Engineer: The target is a Bacteroidota phosphoribosylpyrophosphate synthetase, possibly just one domain: MDQKFHYATVTEAISQLKEQGYTLDFNLIENQFKAGEQAFAANEFEIVDLYRYEGASDPADEAIVYALASASGIKGILVSGYGISTDDASTESLQQLHYKYQQSQQR

The starting binder is a nanobody: QVQLQESGGGLVQPGGSLRLSCAASGDISGVIILGWYRQSPGKQRELVATILRSGITYHVYSVKGRFTISRENAKNAWYLQMNSLKPEDTGVYYCHAEWTVFSSSWGQGTQVTVSS

A model of the two together, with the target as the first chain:
Amino acid sequence: MDQKFHYATVTEAISQLKEQGYTLDFNLIENQFKAGEQAFAANEFEIVDLYRYEGASDPADEAIVYALASASGIKGILVSGYGISTDDASTESLQQLHYKYQQSQQR
Amino acid sequence: QVQLQESGGGLVQPGGSLRLSCAASGDISGVIILGWYRQSPGKQRELVATILRSGITYHVYSVKGRFTISRENAKNAWYLQMNSLKPEDTGVYYCHAEWTVFSSSWGQGTQVTVSS
Repeated sequence: MDQKFHYATVTEAISQLKEQGYTLDFNLIENQFKAGEQAFAANEFEIVDLYRYEGASDPADEAIVYALASASGIKGILVSGYGISTDDASTESLQQLHYKYQQSQQR
Repeated sequence: QVQLQESGGGLVQPGGSLRLSCAASGDISGVIILGWYRQSPGKQRELVATILRSGITYHVYSVKGRFTISRENAKNAWYLQMNSLKPEDTGVYYCHAEWTVFSSSWGQGTQVTVSS
């Protein structure tokens, strides 16, 4: 049950996002979203939506699937999870993106 | 289903200005991407400008410096200010909204004609 739900949730989210044009697989390094040889400044992007995925054995171990878009039409996915380290500037950039997203969700 | 309605098109001389408006029947404050597209005779619909929920904007090269997209969430509307219009700007202009990852809407279009 947990294993089926776990893979279906994360894998299906990624598959559905790709069908909607979120086809780039990003890493966030040195304030840039990188996909293969392409690199984009993180401050050009906004979180369109996010999907939280919690570990079955430890709820504190979670992954987040981010749908990201720039105004110029670049769309991609970032998967962030427990144990993934980023540099300080990238951490701040991700926190800024989260803050803007949370404000857009307030009543 | 949220409806979009463009207004503000018309006939104008080269060098003139127009302001297009898109009115939405629902709240746009959380809408991810709002945009303007155009379709010139014999061509495919092309992007003109976009504005993100955060206010970040993009304008295609051919209109950069002449057109300005803006949004007014309190009025559920966004705009395209078109200055220094040229005959090549002639076409049908469409507003577009990406409500969610899985949902978007188009307006019906408004004609802009730039001629002497």

Where does it sit?

Analyst: Against the target's strand residues E46 to V48, the nearby A71, S72 and K75, and helical residues including L17, Q20 and S104. Numbering is sequential along each chain, not an antibody scheme. Every structure and binding effect here is a computed estimate, not a measurement.

Engineer: Tell me if L to F at position 52, with E to Y at 98, compromises binding.

Analyst: Yes, severely, by prediction. In the parent, our best design so far, L52 in CDR2 rests against the target's E46, S70 and A71, while E98 in CDR3 forms a salt bridge with its K75. The variant has no reliable pose. Crowding or the lost charge pair could each be responsible.

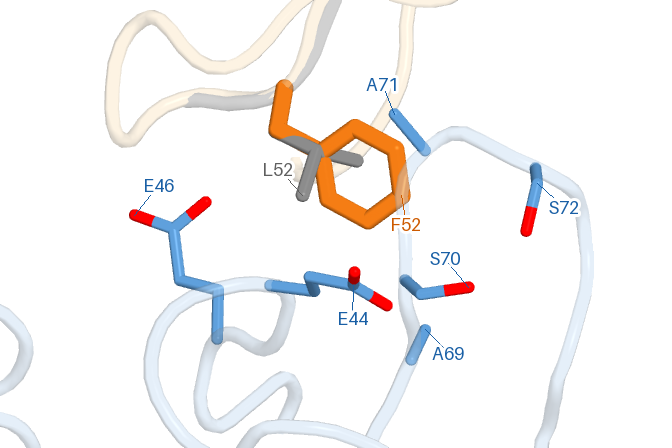
L to F at 52, overlaid on the parent's pose near E46, S70 and A71, with the old side chain gray, the new orange and target residues blue. In every panel, a dashed line is a polar contact in that particular model; a bond that most other predictions lack is treated as absent in the text.

Engineer: L to I at 52 with Y to L at 58: keep or toss?

Analyst: Toss; predicted binding is far worse, with no trustworthy placement. Isoleucine branches closer to the backbone, and leucine removes the CDR2 ring lying against the target's A71 and S72. Their effects can't be separated.

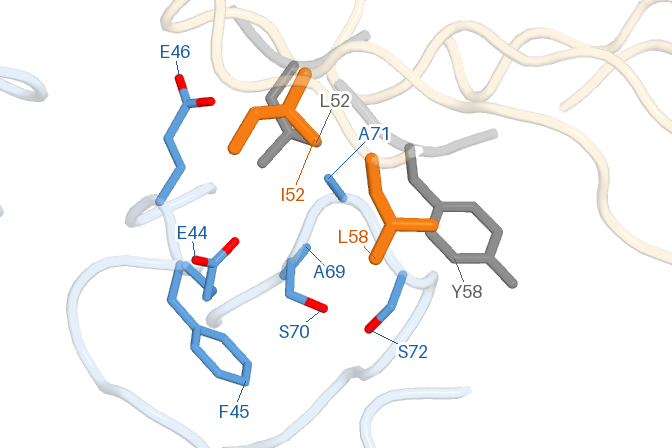
L to I at 52 and Y to L at 58, near target E46, A71 and S72.

Engineer: Does I to L at 32 improve or worsen binding?

Analyst: Neither; it looks neutral in the prediction. This CDR1 residue keeps its hydrophobic contact with the target's V48 and now also reaches E46, without evident benefit. I32 stays.

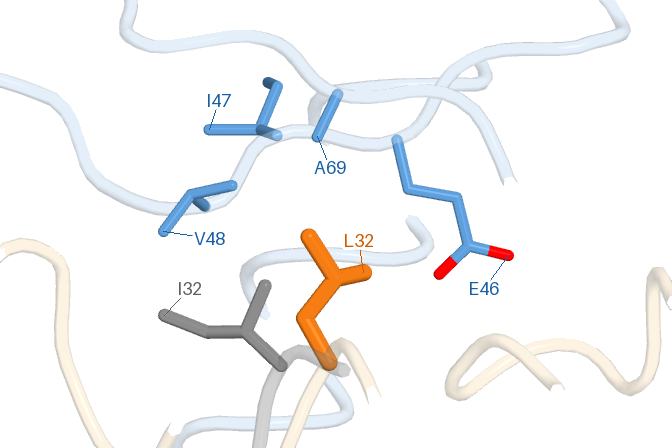
I to L at 32, near target E46 and V48.

Engineer: Does L to Y at 52 show enhanced affinity over the parent?

Analyst: No, predicted affinity is greatly diminished. Leucine's fit against the target's E46, S70 and A71 gives way to no credible pose. This change comes alone, so the spot probably can't accommodate a large ring.

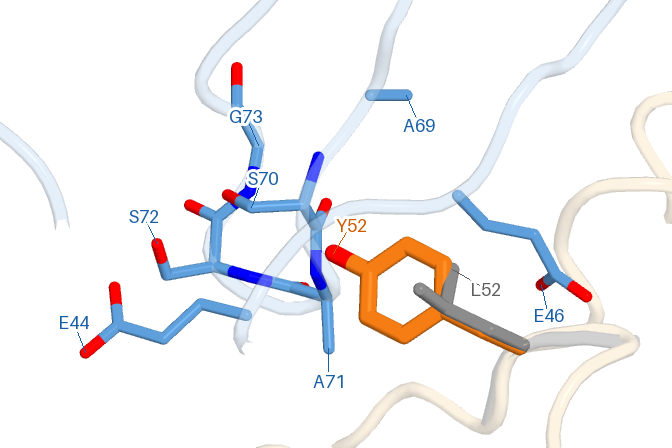
L to Y at 52, overlaid on the parent's pose near target E46, S70 and A71.

Engineer: Should I prioritize Y to H at 58?

Analyst: Yes; predicted binding rises, and this becomes the parent. Histidine lies against the target's A71 and S72 just as tyrosine does. A smaller polar ring may suit that loop, though the contacts don't explain the gain.

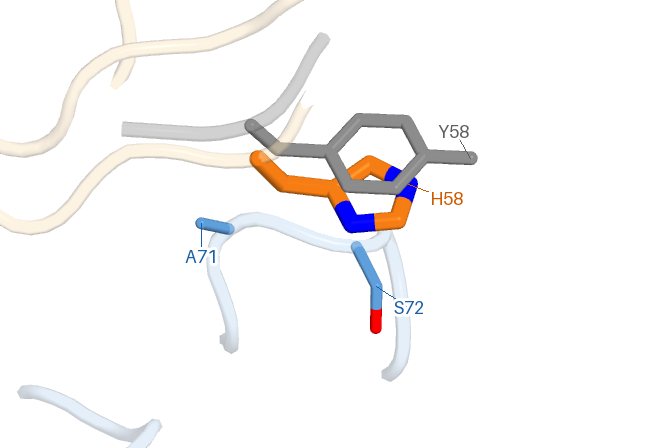
Y to H at 58, beside target A71 and S72.

Engineer: Tell me whether R to L at 53 compromises binding.

Analyst: It does, in the model. R53 in CDR2 hydrogen-bonds to the target's S104 and I47 backbone, and through its own backbone to E46. Leucine only leans on S104. The binder's I32 and I56 pick up contacts with the target's E46 and E44, apparently too little to replace those bonds.

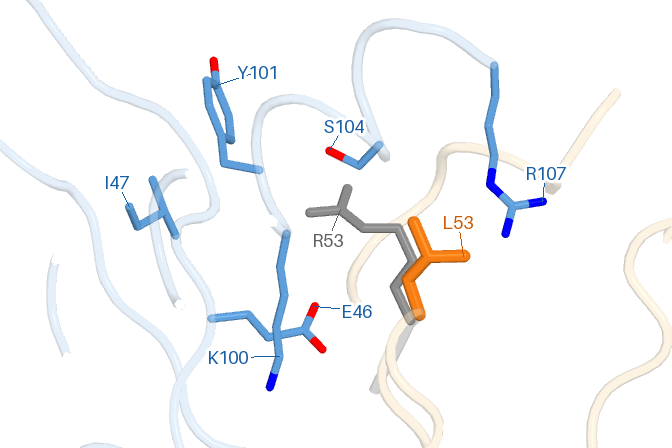
R to L at 53, near target E46, I47 and S104.

Engineer: S to R at 29: keep or toss?

Analyst: Keep; modelled binding improves, giving a new parent. S29 in CDR1 only grazes the target's R107, and arginine finds no stable partner. The binder's V101 also loses touch with the target's V48, so the contacts leave this gain unexplained.

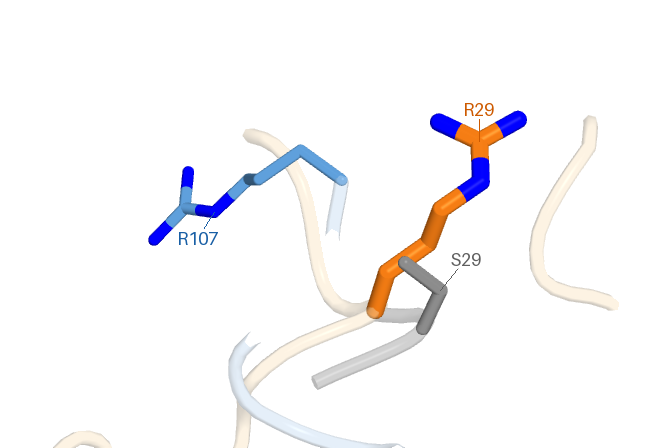
S to R at 29, with target R107.

Engineer: Can you tell me whether V to P at 101 improves or worsens binding?

Analyst: It's predicted to worsen it. Valine in CDR3 sits against the target's L17, Q20 and Y22. Proline trades Q20 for V48 and D49, while the binder's E98 gains a hydrogen bond to Y22 and its F102 reaches L17. The extra contacts don't account for the decline. V101 stays.

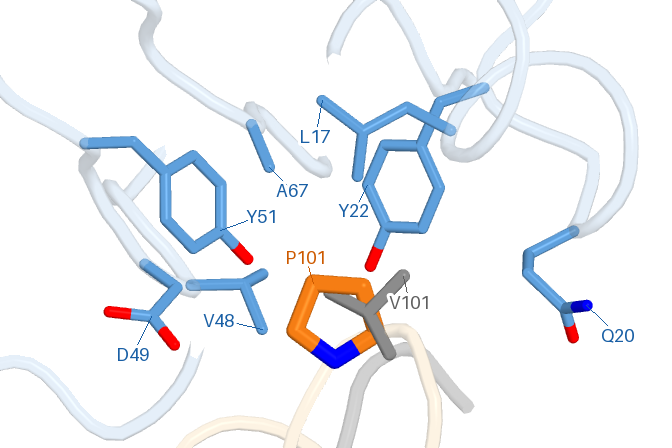
V to P at 101, near target L17, Y22, V48 and D49.

Engineer: Is affinity enhanced over the parent with R to S at 53?

Analyst: No, it's computed to be much lower, and the pose becomes uncertain. In this parent, arginine simply rests on the target's S104. Serine is probably too short to cover that helix.

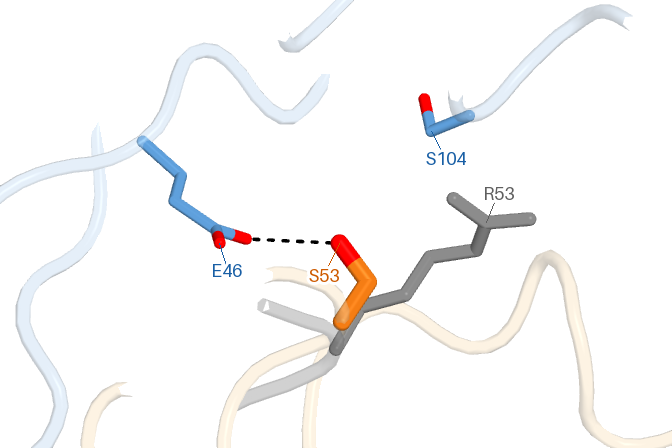
R to S at 53, with target E46 and S104.

Engineer: Should I prioritize R to W at 53?

Analyst: No particular reason; predicted binding is about level, so the parent stands. Tryptophan extends the contact from the target's S104 to K100 and Q103, and its backbone bonds to E46. The binder's T50 and V101 gain packing, while its S54 shifts packing from the target's E46 to K100. The broad ring seems a fair substitute for arginine.

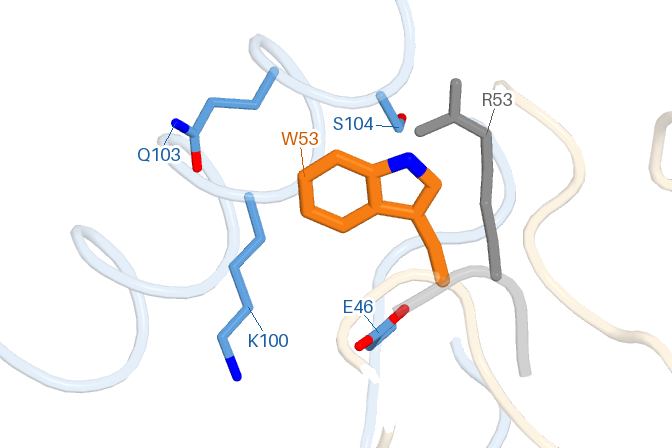
R to W at 53, near target E46, K100, Q103 and S104.

Engineer: Tell me if combining R to W at 53 with V to P at 101 compromises binding.

Analyst: It doesn't; predicted binding is far stronger, and both enter the parent. W53 again covers the target's K100, Q103 and S104, and P101 meets L17, Y22, V48 and D49. The binder's E98 bonds to Y22, its T50 rests on A71, and its I33 newly reaches V48. Separately, one change is neutral and the other harmful, so they appear to cooperate, perhaps with a stiffer CDR3 favoring a seating that tryptophan supports.

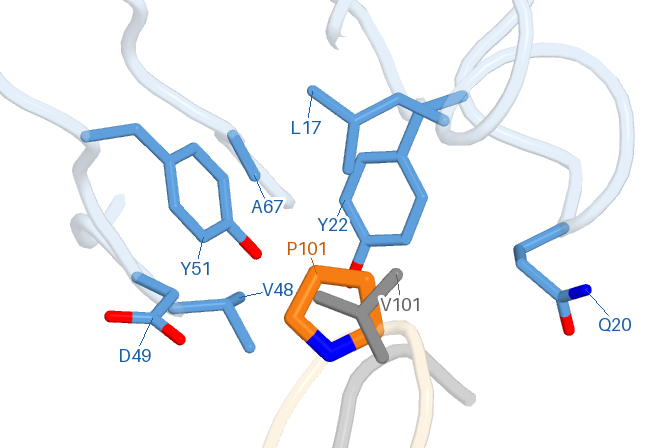
V to P at 101 in the combined variant, near target L17, Y22, V48 and D49.

Engineer: T to K at binder position 100: keep or toss?

Analyst: Toss; expected binding drops sharply. Threonine in CDR3 only brushes the target's V48 and D49. Lysine gains a hydrogen bond to the V48 backbone, but the binder's T50 and W53 lose packing on the target's A71 and K100. The longer side chain may push CDR2 out of place.

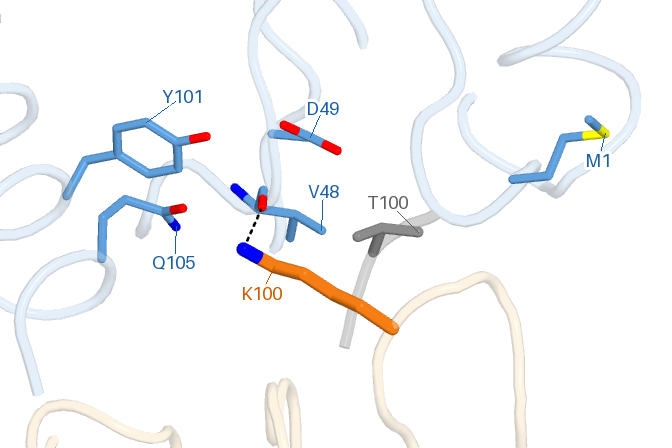
T to K at 100, near target V48 and D49.

Engineer: Would I to L at 56 improve or worsen binding?

Analyst: Neither, as modelled. Isoleucine in CDR2 skims the target's N43, E44, E46 and A71, whereas leucine settles against E44. The binder's R29 also no longer sits near the like-charged target R107. Neither difference seems to matter, and I56 stays.

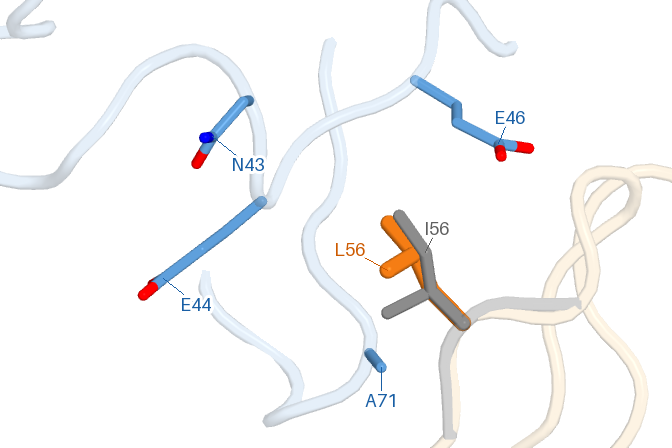
I to L at 56, near target N43, E44, E46 and A71.

Engineer: Does W to Y at 53, with T to M at 100, show enhanced affinity?

Analyst: No, predicted affinity falls a long way. Tyrosine keeps the backbone bond to the target's E46 and the contact with S104, but loses K100 and Q103. Methionine makes only glancing contacts, and the binder's I33 leaves the target's V48. Less helix coverage, more bulk at 100, or both could be to blame.

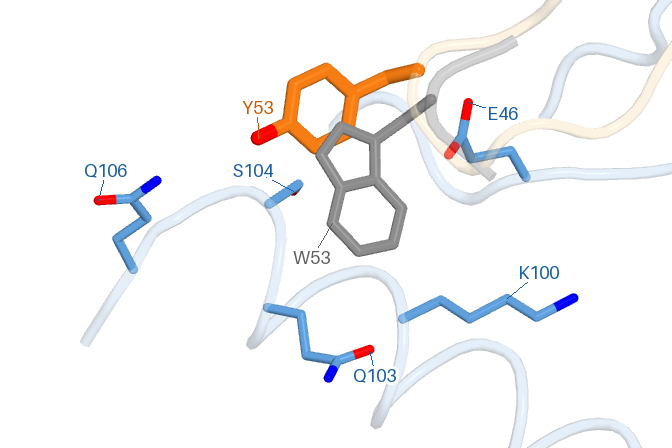
W to Y at 53, near target E46, K100, Q103 and S104.

Engineer: Should I prioritize R to K at 29 with P to N at 101?

Analyst: No; modelled binding is far weaker, without a dependable pose. Lysine preserves the positive charge that the parent places near the target's R107, while asparagine puts a more flexible, polar residue where proline meets L17, Y22, V48 and D49. I suspect the latter, but neither change is isolated.

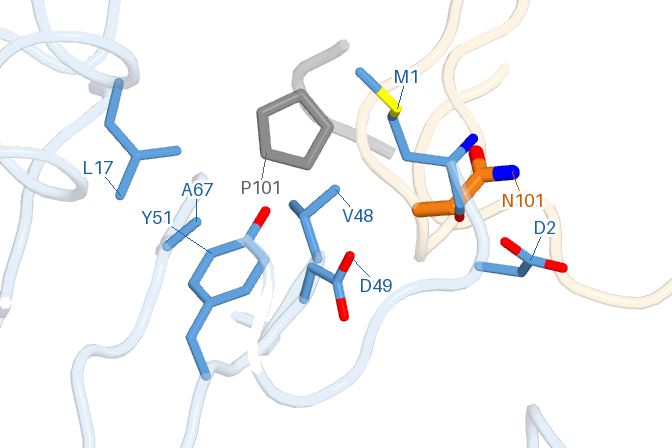
P to N at 101, overlaid on the parent's pose near target L17, V48 and D49.

Engineer: Tell me if S to P at 54 compromises binding.

Analyst: Yes, heavily, according to the prediction. S54 in CDR2 bonds to the target's E46 through both backbone and side chain, and touches K100. Proline has neither an amide hydrogen nor a hydroxyl to donate, and hardly reaches K100. The binder's W53 also loses its E46 bond, and T50 its packing on A71, suggesting a disturbed loop.

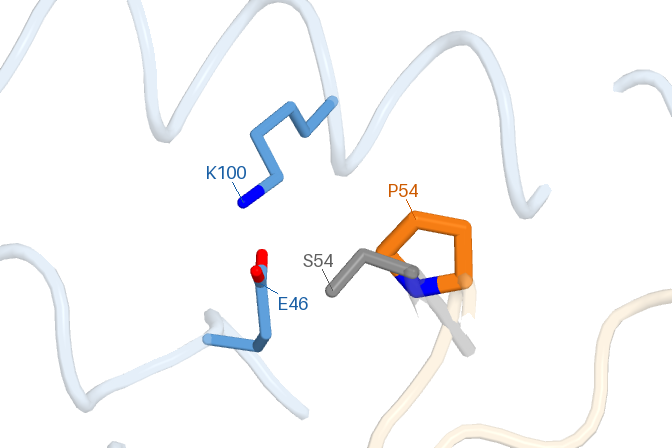
S to P at 54, beside target E46 and K100.

Engineer: Which design comes out best overall?

Analyst: The one carrying S to R at 29, R to W at 53, Y to H at 58 and V to P at 101. It has a confidently modelled interface and is predicted to bind far better than the start: QVQLQESGGGLVQPGGSLRLSCAASGDIRGVIILGWYRQSPGKQRELVATILWSGITHHVYSVKGRFTISRENAKNAWYLQMNSLKPEDTGVYYCHAEWTPFSSSWGQGTQVTVSS

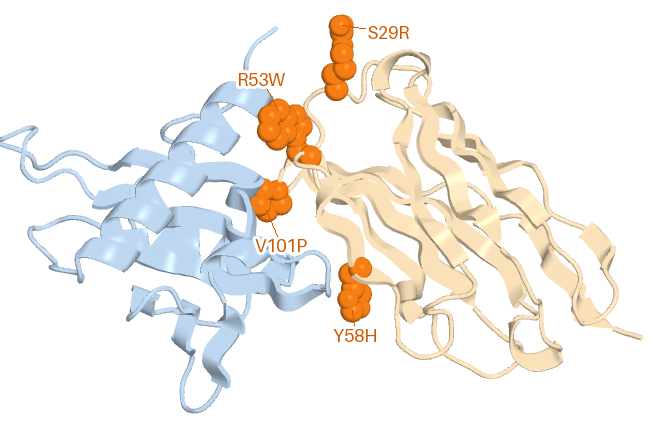
The whole final complex, target pale blue and binder pale orange, with side chains that differ from the start as orange spheres.

Engineer: So what does this target want from a binder?

Analyst: In CDR2, the predictions favor hydrogen bonds to the target's E46 from serine at 54 and the backbone at 53, and a broad tryptophan at 53 against the K100 to S104 helix. Around the target's A71, they favor leucine at 52 and histidine at 58, with T50 bonding to the backbone.

In CDR3, they favor proline at 101 on the target's L17, Y22 and V48, but only alongside W53. The best design also retains F102 against the target's Q16 to Q20 helix and an acidic E98 facing K75. In CDR1, aliphatic residues at 32 and 33 cover the target's V48, and arginine at 29 helps for unclear reasons.

They argue against a large ring at 52, serine or leucine at 53, proline at 54, and lysine, possibly any long side chain, at 100. An added contact alone is no reason to expect stronger binding.